Client: The target is the PCI domain of Arabidopsis thaliana SAC3 family protein B.

Target sequence: NIEQMNKTSVELFQMYDDHRKKGITVPTEKEFRGYYALLKLDKHPGYKVEPSELSLDLANMTPEIRQTSEVLFARNVARACRTGNFIAFFRLARKASYLQACLMHAHFSKLRTQALASLHSGLQINQGLPVSDMSNWIGMEEEDIEALLEYHGFSIKVFEEPYMVKNDLFLHADKDYKTKCSKLVHMKK

Starting minibinder: MTEKQKELLAIFAKIVEEDEDITMEEFIKKVRSNPEARKLREELGGGYVTEFGLRFYANYANGELEKYDSDEELIEALESQSDN

In silico complex, binder last:
Amino acid sequence: NIEQMNKTSVELFQMYDDHRKKGITVPTEKEFRGYYALLKLDKHPGYKVEPSELSLDLANMTPEIRQTSEVLFARNVARACRTGNFIAFFRLARKASYLQACLMHAHFSKLRTQALASLHSGLQINQGLPVSDMSNWIGMEEEDIEALLEYHGFSIKVFEEPYMVKNDLFLHADKDYKTKCSKLVHMKK
Amino acid sequence: MTEKQKELLAIFAKIVEEDEDITMEEFIKKVRSNPEARKLREELGGGYVTEFGLRFYANYANGELEKYDSDEELIEALESQSDN
Repeated sequence: NIEQMNKTSVELFQMYDDHRKKGITVPTEKEFRGYYALLKLDKHPGYKVEPSELSLDLANMTPEIRQTSEVLFARNVARACRTGNFIAFFRLARKASYLQACLMHAHFSKLRTQALASLHSGLQINQGLPVSDMSNWIGMEEEDIEALLEYHGFSIKVFEEPYMVKNDLFLHADKDYKTKCSKLVHMKK
Repeated sequence: MTEKQKELLAIFAKIVEEDEDITMEEFIKKVRSNPEARKLREELGGGYVTEFGLRFYANYANGELEKYDSDEELIEALESQSDN
């Protein structure tokens, strides 16, 4: 559970600090700091990622650890979440290592709900977007994206290709559509 | 490549420069309500402007615009990402 994980991370971070007092940087600190940040991206229900815990984690790192590729990657993912930039989030998931992608996968359903809610708020009624673009943007290529779109109240209309079309109501704003596995993540094995 | 796409990029750039912390939802809404963009929406289509704007925002927030040396290169890249 989250409480148990928080206790374990506190003990580990203390170990890193104790070694640093002796002039030793533990080789795995950069990886764990990055992985933990990815695991804890969304601490509040709703659209926005709460940044306070990541800011505290960053302040407790040395500048050298903060500048590692692992920590910078996690910071980029957190920024995408904070701004609602779901396109950047799933681009980062494509570039991620398998373990990084697995940790990000815990957030896919919430991010997809947030992405669709944001589009619904910003699109004009009857405005459509190509389903193929949406599949790319939320990392659901070769998955049943139309079920997700219809679940949230979008209509699918076919012209030269399928389009998702905004209706009056965005459905299930507080209940994410569950998917079983992600092809984006599974392909990294 | 048209001058209309260049005008649209200038509008998008101004929006993000005025609010460095703008979210994607806020950006879409500002583009939709922008009076300078109104003519362009009528000429290019509201769907096109929204799709072009989403791709601009994603590349801007990710820092990827730095790899394009001209508006023409950026426009071509943003449009090619809409493949069917």

Consultant: Every structure and binding outcome here is a computational prediction, not an experimental measurement.

Client: What does p.Ile28Arg do to the binder?

Consultant: It is predicted to be strongly deleterious. Ile28, on binder helix 2, rests against target Gly122, and with arginine no reliable complex emerges. A long, charged side chain probably fits poorly so close to the target's backbone.

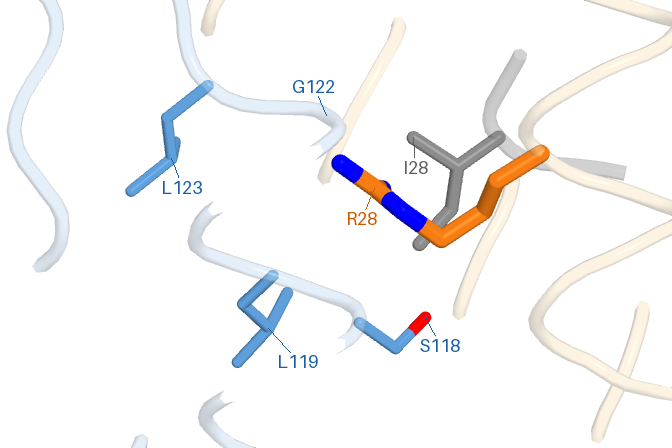
The p.Ile28Arg site, with the old side chain gray, the new one orange, and target residues including Gly122 blue. Throughout, dashed lines are the polar contacts of just the one model drawn; the text counts only contacts that most of the models share.

Client: And p.Arg32Phe, on the same helix?

Consultant: A large predicted loss. Binder Arg32 hydrogen-bonds to the backbone of target Leu123 and touches Gln124. Phenylalanine cannot donate that bond, which may be why the mutant has no convincing placement.

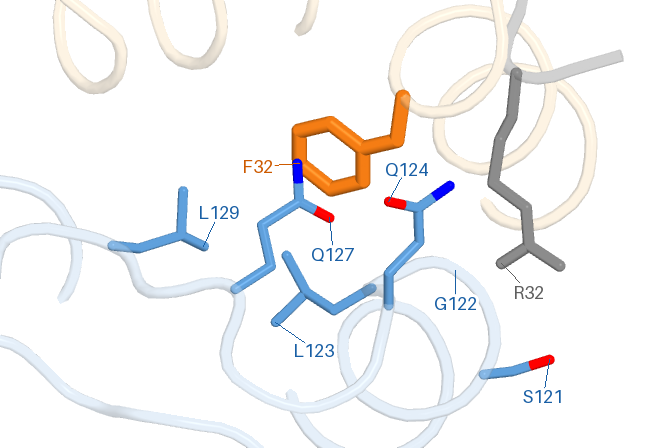
Binder p.Arg32Phe, with target Leu123 and Gln124.

Client: What about p.Met24Ala?

Consultant: It is predicted to be highly deleterious. Met24, also on helix 2, shares a backbone hydrogen bond with target Thr83 and lies against Asn85 and Phe86. The mutant cannot be docked with confidence. Alanine retains the backbone groups, so the missing side-chain bulk likely matters.

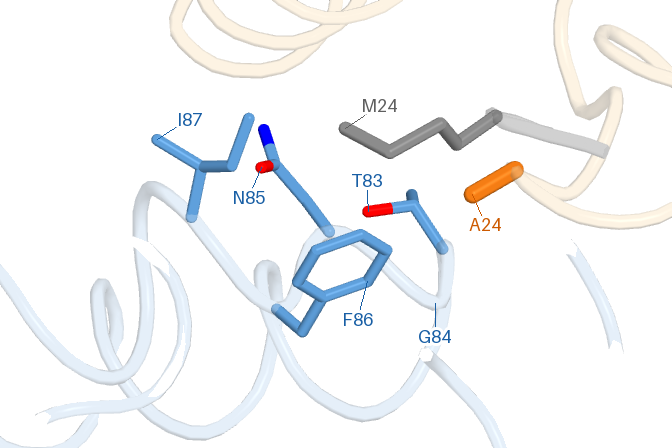
Binder p.Met24Ala, with target Thr83, Asn85 and Phe86.

Client: How do p.Arg32Asn and p.Glu51Lys fare together?

Consultant: They give a predicted gain, and this mutant becomes the working design. Binder Asn32 bonds to the target backbone at Gly122 instead of Leu123. On helix 4, Lys51 meets target Trp137, where glutamate touched Leu129 and Pro130. The old residues sat near like charges, target Lys166 and Asp133 respectively, so reduced repulsion may help, though neither replacement can be credited alone.

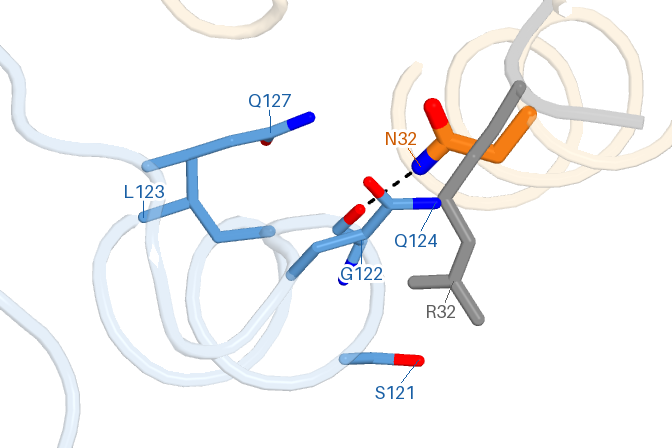
Binder p.Arg32Asn, with target Gly122 and Leu123.

Client: What happens with p.Ile28Asn and p.Lys29Ser?

Consultant: The pair is predicted to be deleterious. Binder position 28 trades packing against target Gly122 for a hydrogen bond to Ser118, while Ser29 loses lysine's bond to target Ser121. Binder Glu25 also loses its bond to that serine. The new polar contact apparently fails to compensate.

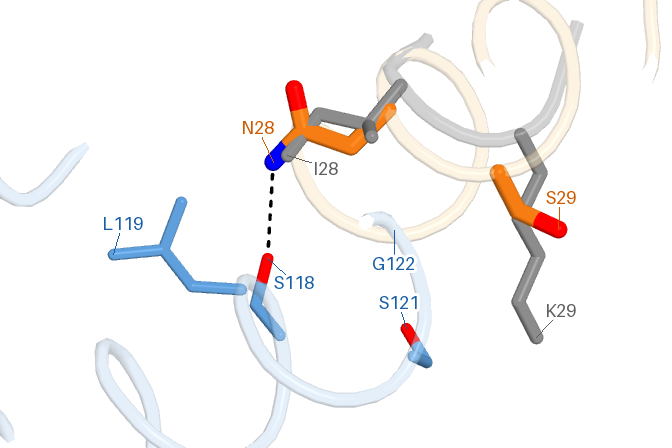
Binder p.Ile28Asn and p.Lys29Ser, with target Ser118, Ser121 and Gly122.

Client: And p.Ile28Met, p.Leu54Gln and p.Ala61Tyr?

Consultant: The predicted loss is large. In the working design, Ile28 covers target Gly122, Leu54 nestles against target Leu119 and Trp137, and Ala61 grazes target Arg79 and Asn85. The mutant yields no dependable arrangement. Polar glutamine on a hydrophobic patch is one plausible cause.

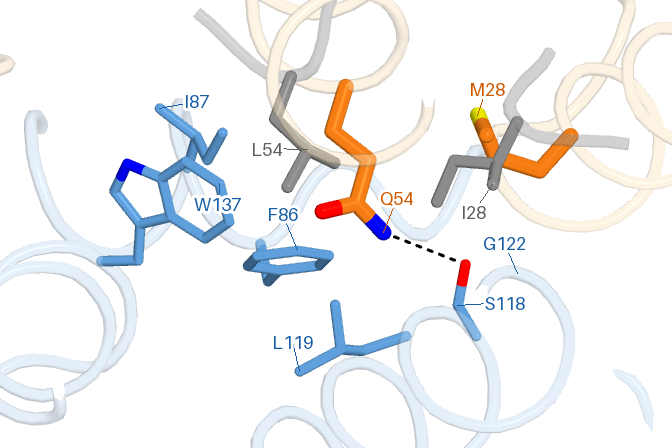
Binder p.Leu54Gln and p.Ile28Met, with target Leu119, Gly122 and Trp137.

Client: What about p.Met24Leu with p.Lys51Glu?

Consultant: Together they are predicted to be strongly deleterious. Binder Leu24 keeps target Thr83 and Phe86 but no longer packs against Asn85 or Ile87. Binder Glu51 regains target Leu129 and Pro130, yet returns a negative charge beside Asp133. Either change could be responsible.

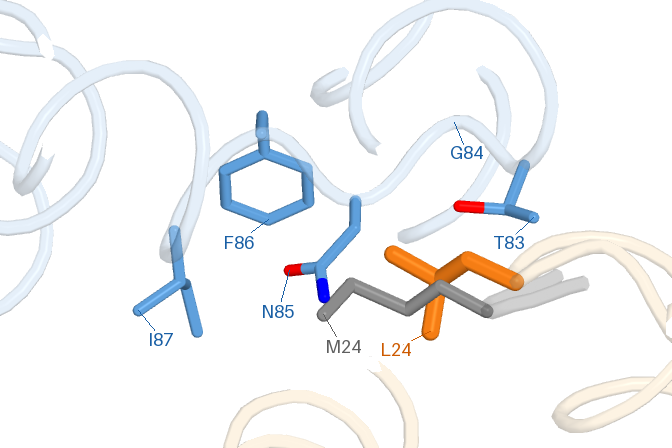
Binder p.Met24Leu, with target Asn85, Phe86 and Ile87.

Client: And p.Asn62Glu?

Consultant: It is predicted to be beneficial and joins the working design. Asn62, on helix 4, only brushes target Ala88. Glutamate settles against that alanine and forms a salt bridge with target Arg79, suggesting that added reach and complementary charge suit this spot.

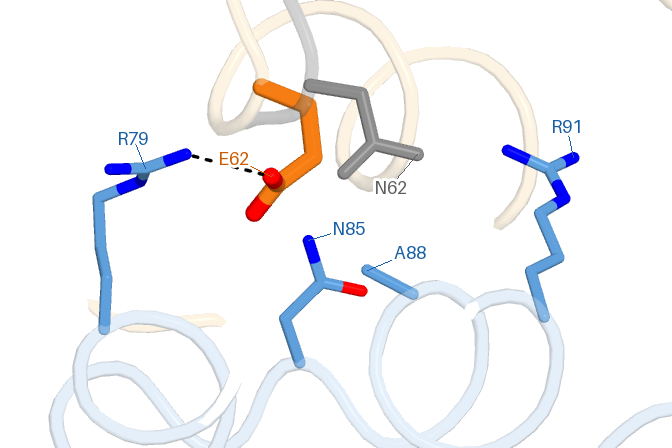
Binder p.Asn62Glu, with target Arg79 and Ala88.

Client: How about p.Met24Ser, p.Ala58Tyr and p.Gln81Asp?

Consultant: A large predicted loss follows. Binder Ser24 gives up methionine's hold on target Thr83, Asn85 and Phe86. Binder Tyr58 bonds to target Gly84 but abandons alanine's packing against Ile87, and binder Asp81 loses glutamine's hydrogen bond to target Arg91. Their separate costs are unclear.

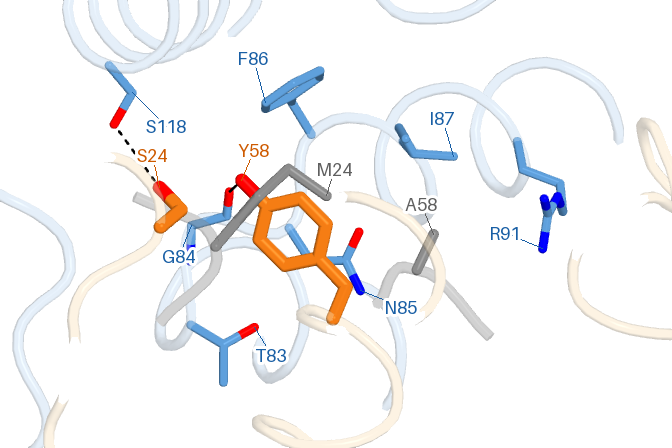
Binder p.Ala58Tyr and p.Met24Ser, with target Gly84, Asn85 and Ile87.

Client: What do p.Ala58Leu and p.Ala61Leu do?

Consultant: They are predicted to be highly deleterious. Binder Leu58 reaches target Ile87 and Trp137, and Leu61 meets target Asn85, but the binder shifts and its Met24 loses the backbone bond to target Thr83. The extra bulk probably disturbs a close fit.

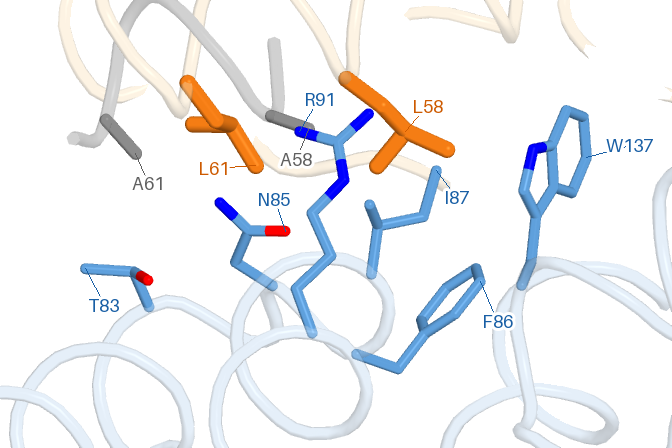
Binder p.Ala58Leu and p.Ala61Leu, with target Asn85, Ile87 and Trp137.

Client: And p.Met24Thr, p.Gly47Gln and p.Ser82Thr?

Consultant: This mutant shows a large predicted loss. Binder Gln47 adds a bond to target Gly128 and packing against Leu129, Pro130 and Tyr163, while binder position 82 remains peripheral. Binder Thr24 gains a bond to target Gly84 but loses packing against Asn85. Removing methionine may outweigh the additions.

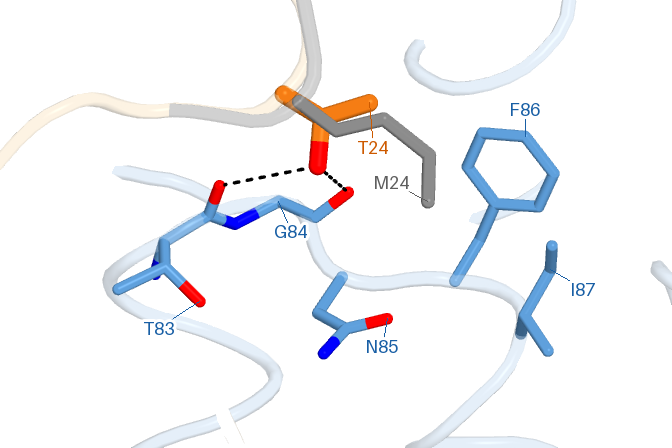
Binder p.Met24Thr, with target Thr83, Gly84 and Phe86.

Client: What about p.Gly47Thr, p.Lys51Thr and p.Arg55Leu?

Consultant: The combination brings a predicted gain, and all three enter the working design. Binder Thr47 bonds to the backbone of target Gly128 and touches Pro130, where glycine made little contact. Binder Thr51 and Leu55 lie against target Trp137, giving up their predecessors' salt bridges to Asp133. Covering this largely nonpolar surface may be worth more than those charges, although no replacement is isolated.

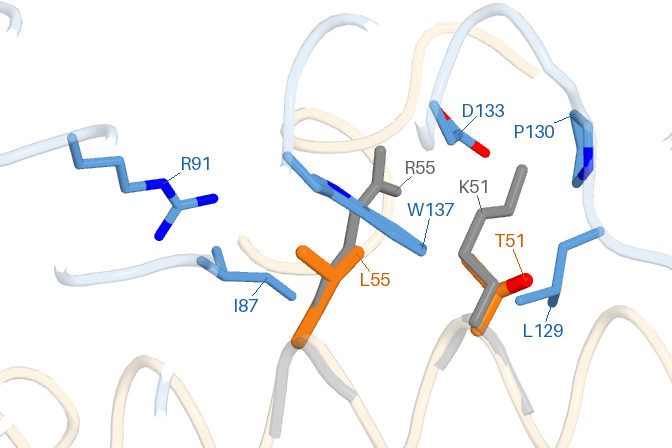
Binder p.Lys51Thr and p.Arg55Leu, with target Asp133 and Trp137.

Client: How do p.Glu26Ser, p.Leu54Asp and p.Ala61Val fare?

Consultant: They are predicted to be strongly deleterious. Binder Ser26 loses a salt bridge to target Lys48, and Val61 touches target Arg79 without alanine's backbone bond. Binder Asp54 loses target Leu119 and puts a charge against Trp137, which is likely costly.

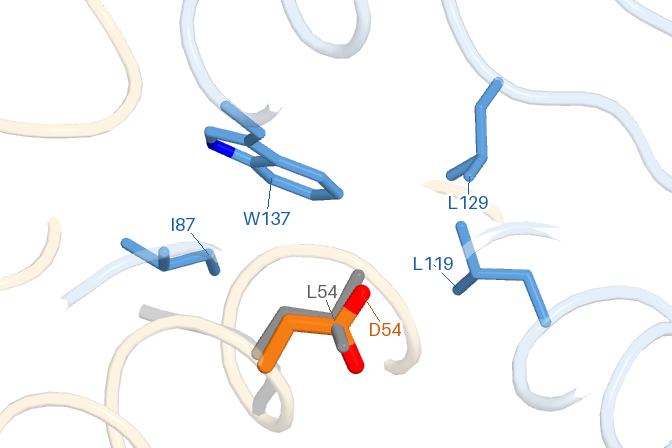
Binder p.Leu54Asp, with target Leu119 and Trp137.

Client: And p.Arg41His, p.Tyr57Leu and p.Gln81Met?

Consultant: That is a predicted loss. Binder His41 gains a hydrogen bond to target Gln127, but Leu57 retains little contact with target Asn85, and Met81 loses the bond to target Arg91. Binder Glu62 also switches its salt bridge from target Arg79 to Arg91. No single cause stands out.

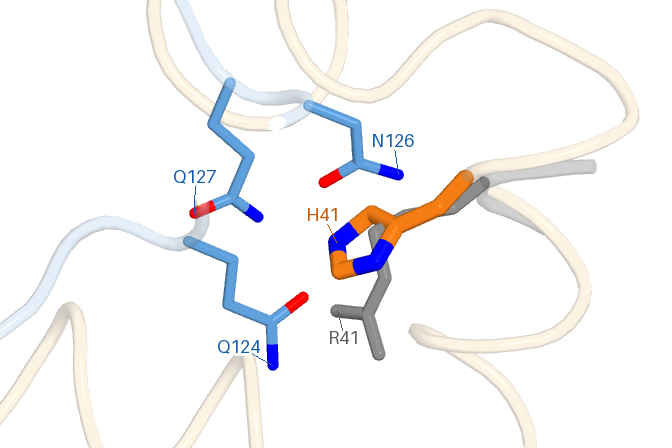
Binder p.Arg41His, with target Gln124 and Gln127.

Client: What does p.Tyr57Met do?

Consultant: It is predicted to be neutral, so the working design keeps tyrosine. Packing against target Asn85 gives way to a backbone hydrogen bond from binder Met57, while binder Ala58 loses its own bond there. The aromatic ring seems dispensable.

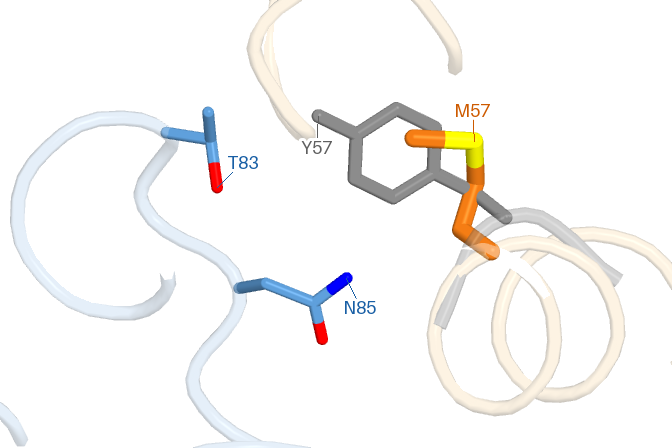
Binder p.Tyr57Met, with target Thr83 and Asn85.

Client: And p.Glu25Asp, p.Ile28Val and p.Glu62Leu?

Consultant: They produce a large predicted loss. Binder Asp25 loses glutamate's hydrogen bonds to target Ser118 and Ser121, and Val28 scarcely reaches target Gly122, so both may be too short. Binder Leu62 still meets target Ala88 but cannot form the salt bridge with Arg79.

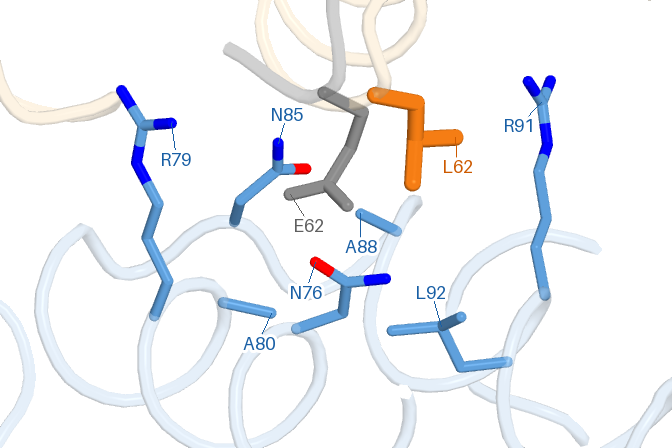
Binder p.Glu62Leu, with target Arg79 and Ala88.

Client: Which design comes out best overall?

Consultant: The one carrying p.Arg32Asn, p.Gly47Thr, p.Glu51Thr, p.Arg55Leu and p.Asn62Glu relative to the start. It shows a large predicted gain over that design, with a confidently modelled interface.

Its sequence: MTEKQKELLAIFAKIVEEDEDITMEEFIKKVNSNPEARKLREELGGTYVTTFGLLFYANYAEGELEKYDSDEELIEALESQSDN

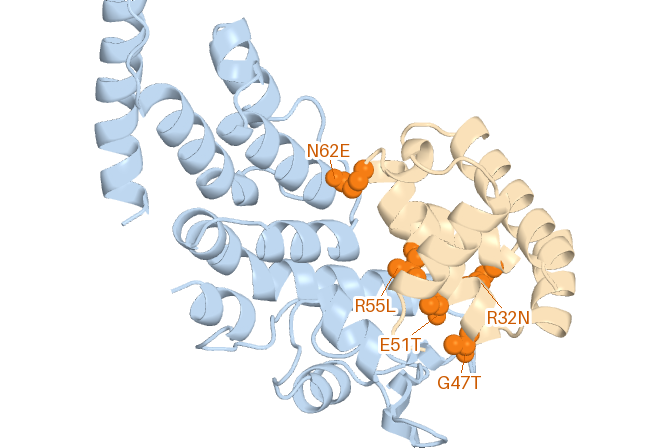
The whole final complex, with the target pale blue, the binder pale orange, and side chains that differ from the start as orange spheres.

Client: So what does this target want from a binder?

Consultant: The predictions favor an interface carried by binder helices 2 and 4. On helix 2, they favor Met24 against target Asn85 and Phe86, Ile28 against target Gly122, and a hydrogen-bond donor at position 32. Long polar side chains at 25 and 29 reach target Ser121.

On helix 4, they favor hydrophobic Leu54 against target Leu119 and Trp137, Thr47, Thr51 and Leu55 as a set, small residues at 58 and 61, and Glu62 facing target Arg79.

They disfavor shortening binder Met24, arginine at 28, phenylalanine at 32, an acid at 51, polarity at 54, and bulk at 58 and 61. The advice on 25, 29, 51, 54, 58 and 61 is less certain, because those positions change only alongside others.